Changing a nanobody against an OmpA-like domain

The target is an OmpA-like domain-containing protein from Burkholderiaceae.

Target sequence: MLLRGDALFDFDKANLKPAGVRALDEVIDNARGKRFRLVEVAGYTDSIGSDSYNNALSLRRAKSVADYLRAHGLDAERMAVDGFGKSNPVASNATDAGRAQNRRVEIVLEQE

Starting nanobody, numbered sequentially along the chain: QVKLEESGGGSVQTGGSLRLTCAASGRIDSGYAMGWFRQAPGKEREFVSGIRLLSGMTGYADSVKGRFTISRDNAKNTVDLQMNSLKPEDTAIYYCAAKELESFMRDIEGEAYWGQGTQVTVSS

A model of the two together, with the target as the first chain:
């Protein structure tokens, strides 16, 4: 599943916004009663900034999401957390709208 | 215990292609990421590419994007690096790595498994 970064975080931040908390609460509610062998959480940025900056920001953002999910009842044996920075764009980085789509967190769940 | 064995290294001219394979044996599962690092003479080892075994999500260093492709075969426990449009600056020892990760392999510290490395040489 894909969550928009602008809904989850303020600019240059990794703390969850209220809308981000609500989105993650829906993920947890939909996962209620399920057990997961692995949950992968991957952060992404747009192309603005250095690799070093974007790798660090995307990782912090992915950690915030993963920490929230685990703390609020997502039943995962293991959780893999990563920041891919500006890698793997899903839209054009030449436009504001495309960059907004690239600013995202992806969650993959493997049920037991 | 995971063991990694690299193959496919060699010498090519600028513009050539090589394919590296890393074969993993032992207890490796979907909770691992695998990838490639490289070290040129006189330089620090640097991240090249990695792949998460569950999702197939990939990452690349900027210097190799568009030229290198990482892929996996979970049935064989192998990860391949297809290297196209090779340049002299790609000359290095390429190391396979595997880790059970909270973070992607670009910042590997602590308990990672490493192969012995395979030499890639790109001549002008």
């Amino acid at each position: 599943m894909l969550l928009r970064g602008d809904a989850l975080f303020d600019f240059d931040k990794a703390n969850l916004k209220p809308a981000g908390v609500r989105a993650l609460d829906e993920v947890i509610d939909n996962a209620r009663g399920k057990r997961f062998r692995l949950v992968e959480v991957a952060g992404y940025t747009d192309s603005i900034g250095s690799d070093s900056y974007n790798n660090a920001l995307s990782l912090r953002r992915a950690k915030s999401v993963a920490d929230y999910l685990r703390a609020h009842g997502l039943d995962a044996e293991r959780m893999a957390v990563d920041g891919f920075g500006k890698s793997n764009p899903v839209a054009s980085n030449a436009t504001d709208a495309g960059r907004a789509q690239n600013r995202r967190v992806e969650i993959v769940l493997e049920q037991e | 215990q995971v063991k990694l064995e690299e193959s496919g290294g060699g010498s090519v001219q600028t513009g050539g292609s090589l394919r590296l394979t890393c074969a993993a044996s032992g207890r490796i599962d979907s909770g691992y990421a695998m990838g490639w690092f490289r070290q040129a003479p006189g330089k620090e080892r640097e991240f090249v590419s990695g792949i998460r075994l569950l999702s197939g999500m990939t990452g690349y260093a900027d210097s190799v994007k568009g030229r290198f492709t990482i892929s996996r075969d979970n049935a064989k426990n192998t990860v391949d690096l297809q290297m196209n449009s090779l340049k002299p600056e790609d000359t290095a020892i390429y190391y396979c790595a595997a880790k059970e990760l909270e973070s992607f392999m670009r910042d590997i510290e602590g308990e990672a498994y490493w192969g012995q490395g395979t030499q890639v040489t790109v001549s002008s």

All structures and binding outcomes here are computer predictions, not measurements.

1. Q: In the binder's CDR3, F104 packs against target D82 and F84 and hydrogen-bonds to D82 through its backbone, while M105 grazes D82. Should I expect F104→G with M105→L to leave binding intact, or change it?

A: Predicted binding stays about the same, so the starting design remains the running best. The mutant cannot be placed reliably on the target, so contacts cannot explain the tie.

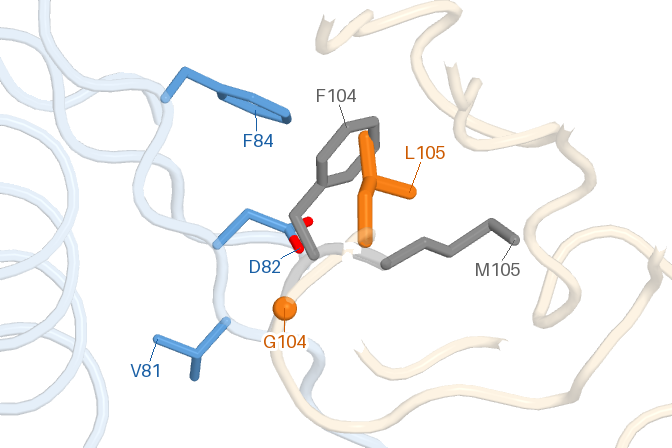
F104→G and M105→L near target V81, D82 and F84, with old side chains gray, new ones orange and target residues blue. In every panel, a dashed line is a polar contact in that particular model; only those that persist from model to model count as bonds in the text.

2. Q: In CDR2, S55 hydrogen-bonds to target E40 and packs against V108, while G59 brushes target F84. Do S55→T and G59→D leave predicted binding unchanged?

A: No, it goes down, and the model finds no convincing arrangement. Threonine's extra methyl may crowd the site, or aspartate may sit poorly beside an aromatic ring.

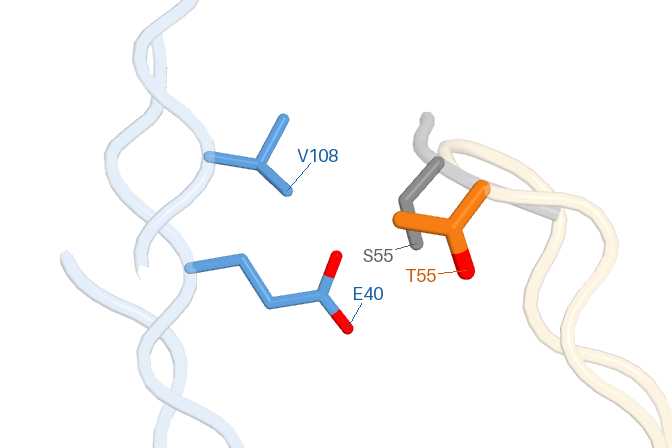
S55→T beside target E40 and V108.

3. Q: E100 in CDR3 forms a salt bridge with target R78. Is the E100→L mutant predicted to bind worse than the running best?

A: Yes, worse, and its placement is uncertain. Leucine cannot pair with arginine's charge, so the salt bridge probably matters in this version of the binder.

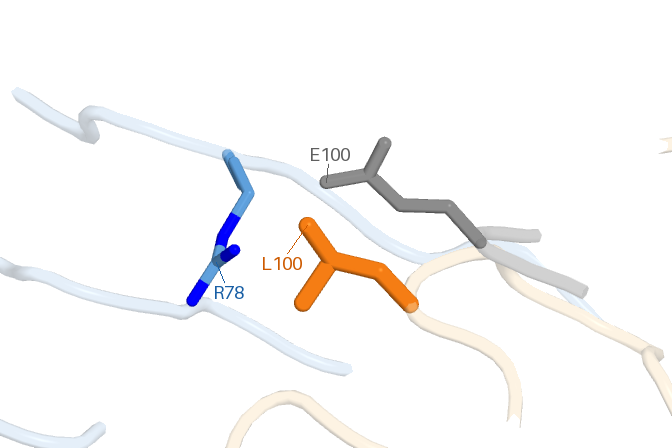
E100→L beside target R78.

4. Q: R52 in CDR2 forms salt bridges with target E40 and D82, packs on A80 and hydrogen-bonds to V41's backbone. In CDR3, F104 lies against target D82 and F84, and R106 against target N55. True or false: R52→G, F104→H and R106→T together are predicted to outperform the running best.

A: False, they underperform, with no dependable binding geometry. Losing an arginine that bridges two acids is a plausible cause, though the changes are not separated.

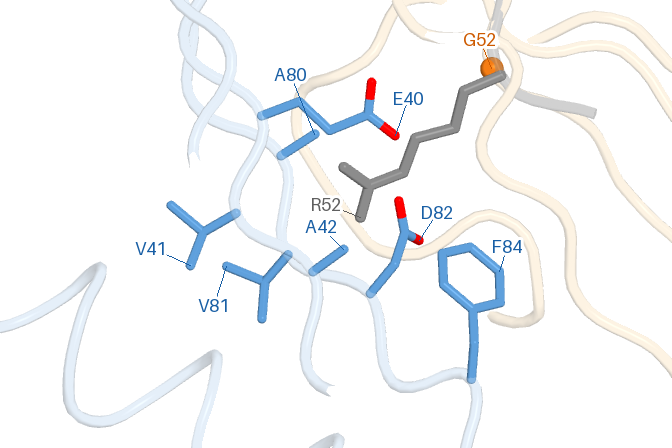
R52→G amid target E40, V41, A80 and D82.

5. Q: G31 in CDR1 grazes target L38 and R78, M57 in CDR2 packs against target A42 and F84, and L101 in CDR3 skims target M79 to V81. Is this a worse binder in the model after G31→T, M57→F and L101→V?

A: No, it is predicted to bind better and becomes the running best. F57 keeps methionine's partners and adds target E40, E106 and V108. V101 packs against target L38 and A80, with a backbone hydrogen bond to R78, while T31 only brushes target R37 and L38. Broader packing probably outweighs the loss of binder D29's salt bridge to R78 and binder R106's contact with N55.

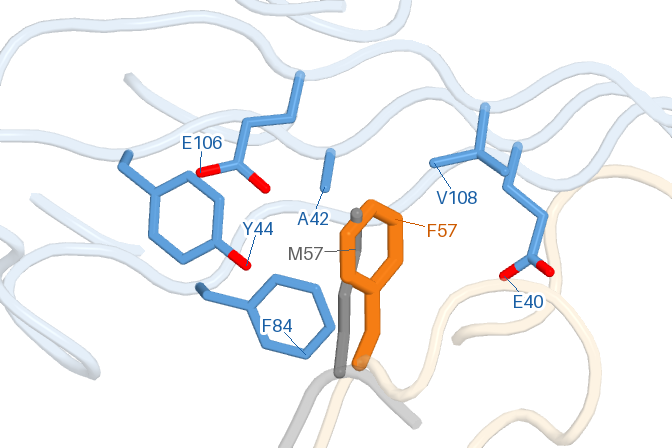
M57→F among target E40, A42, F84, E106 and V108.

6. Q: T58 in CDR2 lightly touches target F84 and N88, and E102 in CDR3 lightly touches target M79 and A80. Do T58→A and E102→T weaken predicted binding?

A: No, they strengthen it, and both carry forward. A58 keeps the same faint contacts and T102 just grazes A80, so the contacts do not explain the gain.

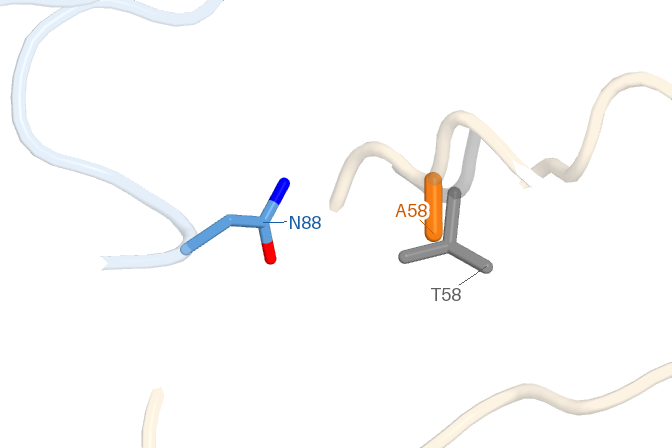
T58→A near target N88.

7. Q: G59 in CDR2 brushes target F84, and S103 in CDR3 now only skims target V81 and D82. Should I expect G59→L with S103→T to leave binding intact, or change it?

A: Predicted binding changes for the worse. Binder L59 packs against F84, T103 makes a backbone hydrogen bond with V81, and T31 gains target R37, but F57 loses target E106. The added bulk may disturb how CDR2 sits, despite the new contacts.

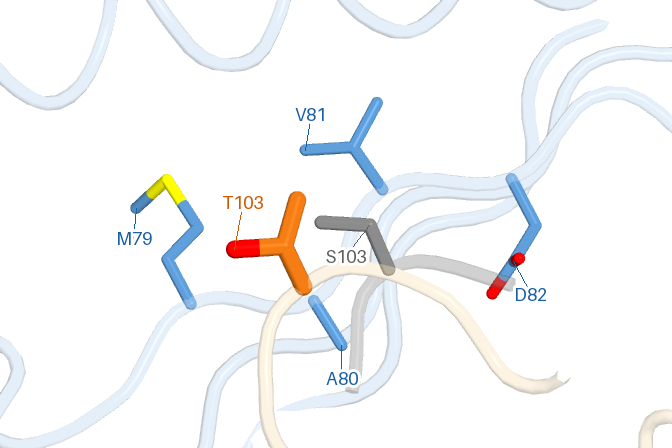
S103→T beside target M79, A80, V81 and D82.

8. Q: Binder S55 hydrogen-bonds to target E40 and rests on V108, while G59 and S103 lightly touch target F84 and V81/D82, respectively. Do S55→H, G59→E and S103→R leave predicted binding unchanged?

A: No, it falls sharply, and no reliable complex emerges. Three small residues become large ones along the target's strands and adjoining loop, where there may be too little room.

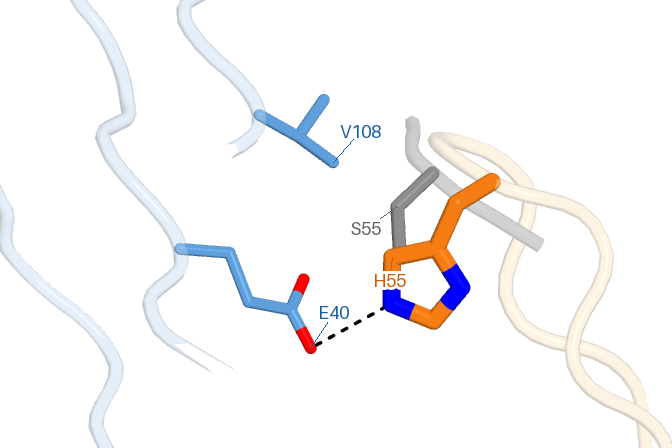
S55→H beside target E40 and V108.

9. Q: T31 in CDR1 grazes target R37, L38 and E110, and A58 in CDR2 grazes target F84 and N88. Is the T31→L, A58→T mutant predicted to bind worse than the running best?

A: Yes, far worse, with no trustworthy placement. Both side chains grow, so even these lightly touching positions may have size limits. Threonine at 58 is tolerated in earlier designs, which casts some suspicion on L31.

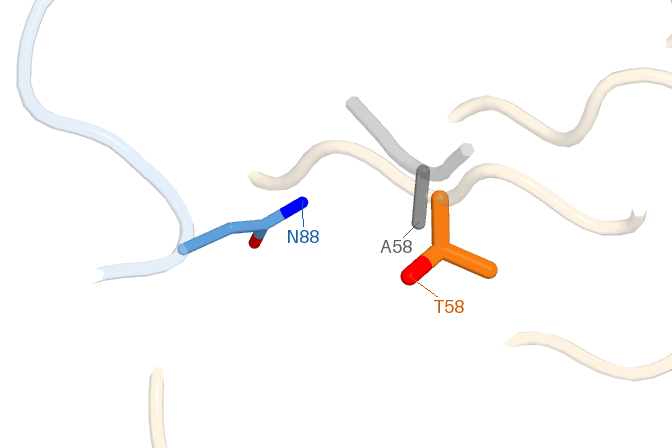
A58→T near target N88.

10. Q: In CDR3, E100 now barely reaches target R78, and F104 rests against target L59. True or false: E100→L with F104→G is predicted to outperform the running best.

A: True, and it becomes the running best. L100 packs against R78, and G104's backbone hydrogen-bonds to target D82. Binder S103 and S55 gain hydrogen bonds involving the backbone with target V81 and E40, respectively, and T31 packs on R37. Unlike in mutant 3, leucine has no salt bridge to break, and glycine may let CDR3 settle closer to the target strand.

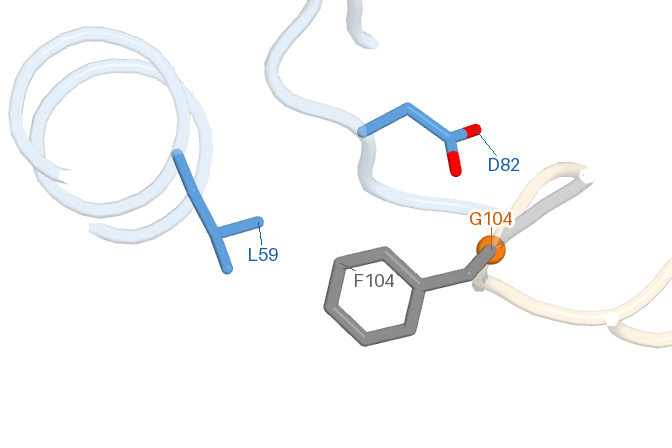
F104→G near target L59 and D82.

11. Q: Binder F57 covers target E40, A42, F84, E106 and V108, and A58 brushes F84 and N88. Binder V101 packs against target L38, with a backbone hydrogen bond to R78. Is this a worse binder in the model after F57→T, A58→M and V101→Y?

A: Yes, it is predicted to bind far worse, and it shifts on the target. T57 keeps only F84, Y101 packs on R78, and M58's backbone bonds to N88. R52 loses its salt bridge to E40, and S55 its backbone bond there. Losing the ring's broad coverage probably contributes.

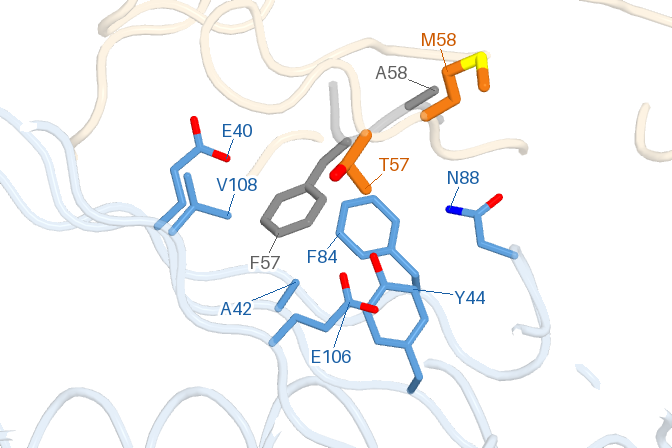
F57→T and A58→M near target E40, A42, F84, N88, E106 and V108.

12. Q: In CDR3, S103 hydrogen-bonds to target V81's backbone, and G104's backbone bonds to target D82. Do S103→K and G104→F weaken predicted binding?

A: Yes, it is weaker. K103 bonds to V81 through its backbone but brings positive charge near target K63 and R70, which likely repel it. F104 returns to target L59, the D82 bond passes to binder M105, and S55 loses its backbone bond to E40.

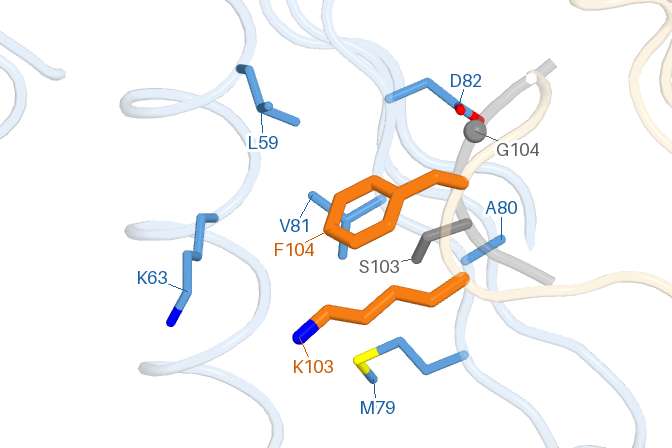
S103→K and G104→F near target L59, K63, V81 and D82.

13. Q: Binder A58 grazes target F84 and N88, L100 packs against target R78, and S103 bonds to target V81's backbone. Should I expect A58→D, L100→K and S103→G to leave binding intact, or change it?

A: Predicted binding gets worse. D58 gains a hydrogen bond to N88, but K100 sets a positive charge against R78, and G103 loses the V81 bond. The bond to target D82 again moves from G104 to M105. Repulsion and the missing serine hydroxyl are both plausible costs.

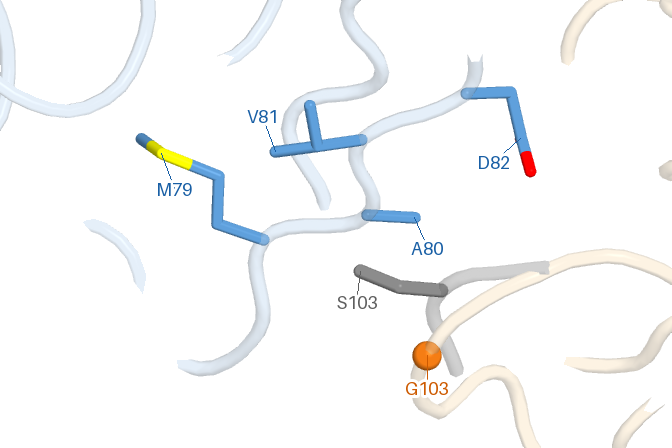
S103→G beside target M79, A80, V81 and D82.

14. Q: In CDR2, L54 packs against target L38, V108 and E110, and S55 bonds to target E40 through both side chain and backbone. S103 in CDR3 bonds to target V81. Do L54→R, S55→N and S103→A leave predicted binding unchanged?

A: No, it drops steeply, and the binder's position is unresolved. Arginine may suit the hydrophobic L38/V108 patch poorly, and both hydrogen-bonding hydroxyls disappear.

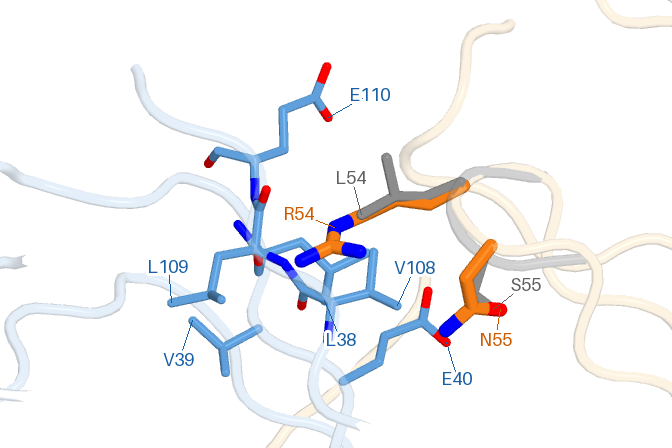
L54→R and S55→N, overlaid on the earlier design's pose, near target L38, E40, V108 and E110.

15. Q: The binder's E109 and G110, in CDR3, make no lasting contact with the target. Is the E109→D, G110→E mutant predicted to bind worse than the running best?

A: No, they are comparable, and the running best stays. Neither new residue settles against the target, which probably explains the tolerance.

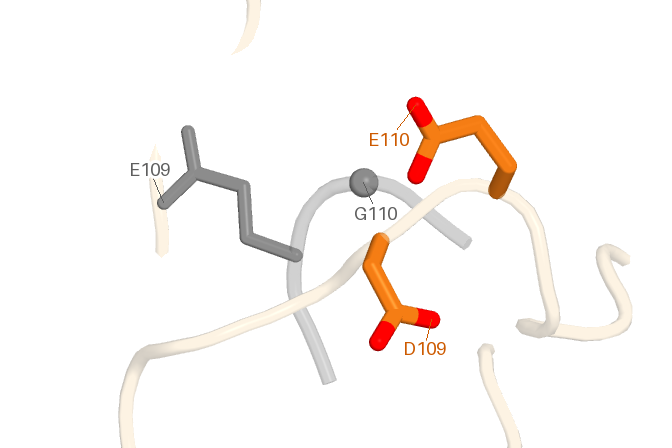
E109→D and G110→E, with the old binder overlaid on the new pose and no target residue close enough to draw.

16. Q: S30 in CDR1 hydrogen-bonds to target E110. In CDR2, L54 and F57 together cover a target patch including L38, A42, F84 and V108. True or false: S30→Y, L54→T and F57→G together are predicted to outperform the running best.

A: False, they fall far short, with no credible docking. Shrinking both hydrophobic side chains probably strips away much of the packing, and tyrosine may not fit in serine's place.

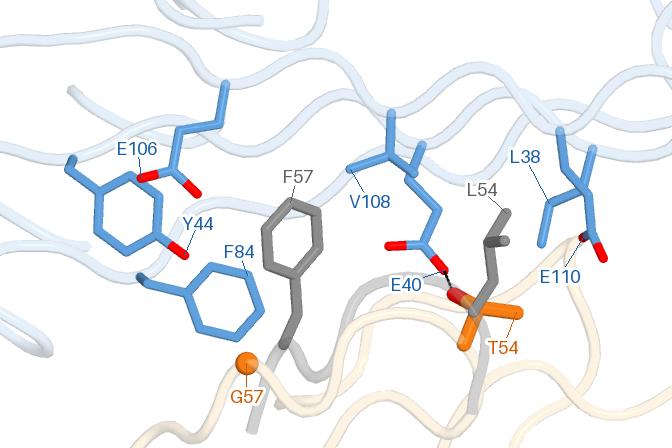
L54→T and F57→G near target L38, E40, F84, V108 and E110.

17. Q: Binder A58 brushes target F84 and N88, and S103 bonds to target V81's backbone. Is this a worse binder in the model after A58→L and S103→T?

A: Yes, it is predicted to bind much worse. L58's backbone bonds to N88 and CDR1 gains contacts with target R37 and R78, but T103 loses steady contact. The backbone bonds from S55 to E40 and G104 to D82 also go, suggesting that the larger side chains unseat both loops.

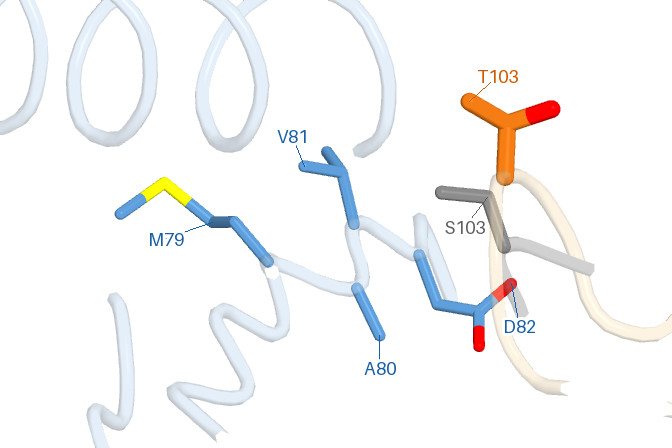
S103→T beside target M79, A80, V81 and D82.

18. Q: T31 in CDR1 packs against target R37, and S55 in CDR2 bonds to target E40 while resting on V108. Do T31→D and S55→M weaken predicted binding?

A: Yes, greatly, and the model cannot settle on a complex. Aspartate could in principle pair with R37, but methionine is bulky and lacks serine's hydroxyl. The pattern across replacements at 55 suggests a tight site, though none is tested alone.

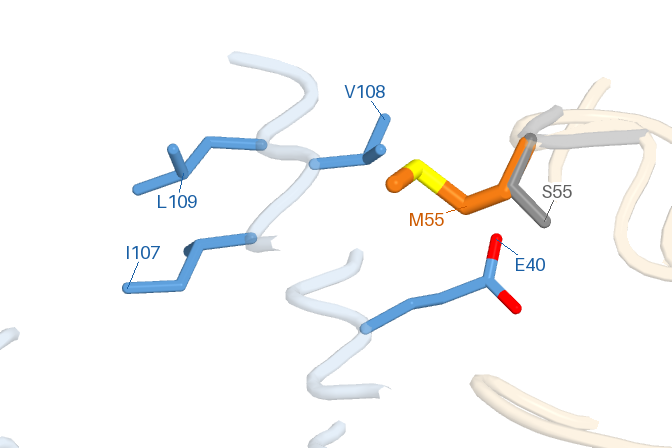
S55→M, overlaid on the earlier design's pose, near target E40, I107, V108 and L109.

19. Q: The binder's R106, in CDR3, no longer has a steady target contact. Should I expect R106→E to leave binding intact, or change it?

A: Predicted binding changes for the better, and the change is kept. The glutamate has no steady contact either, so direct contacts do not explain the gain. Loop shape or longer-range charge effects might.

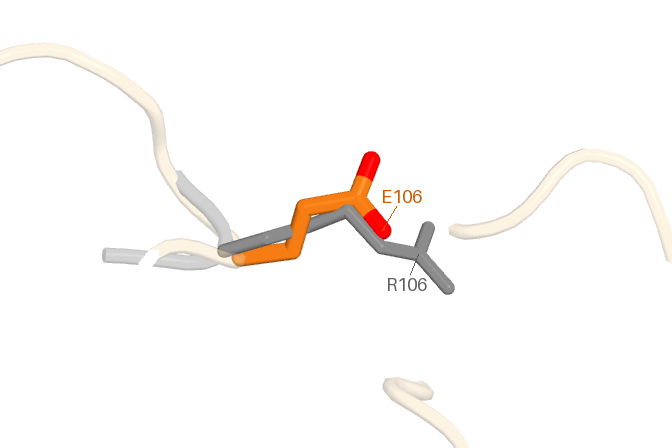
R106→E, with no target residue close enough to draw.

The overall best is mutant 19, carrying G31→T, M57→F, T58→A, E100→L, L101→V, E102→T, F104→G and R106→E. It is predicted to bind far better than the start, with moderate confidence in the interface.

Final sequence: QVKLEESGGGSVQTGGSLRLTCAASGRIDSTYAMGWFRQAPGKEREFVSGIRLLSGFAGYADSVKGRFTISRDNAKNTVDLQMNSLKPEDTAIYYCAAKLVTSGMEDIEGEAYWGQGTQVTVSS

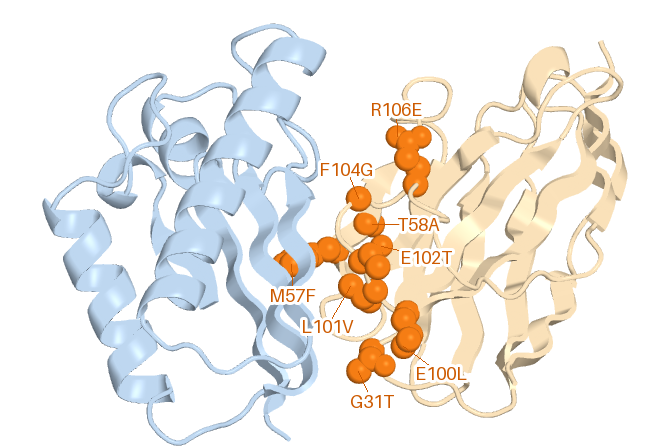
The final complex, with the target pale blue, the binder pale orange and side chains that differ from the start as orange spheres.

The predictions favor a binder that lies across this target's strands, with CDR2 carrying much of the interface. They favor arginine at binder 52 to pair with target E40 and D82, leucine at 54 against target L38 and V108, and a small hydroxyl at 55 for E40. An aromatic ring at 57 spans target A42, F84 and V108, with alanine and glycine following at 58 and 59.

In CDR3, the favored set is leucine at 100 against target R78, valine at 101 against L38, serine at 103 bonding to V81, and glycine at 104 bonding to D82, with M105 resting on F84. Leucine at 100 helps only in a later design, paired with G104, and glutamate beats arginine at 106. In CDR1, D29 and T31 meet target R37, and S30 bonds to target E110.

The predictions argue against enlarging binder positions 55, 58, 59 and 103, shrinking 54 or 57, removing R52, putting leucine or aspartate at 31, and placing positive charge at 100 or 103 near the target's basic residues. Most of these preferences come from combined changes, so the role of any single residue remains an inference.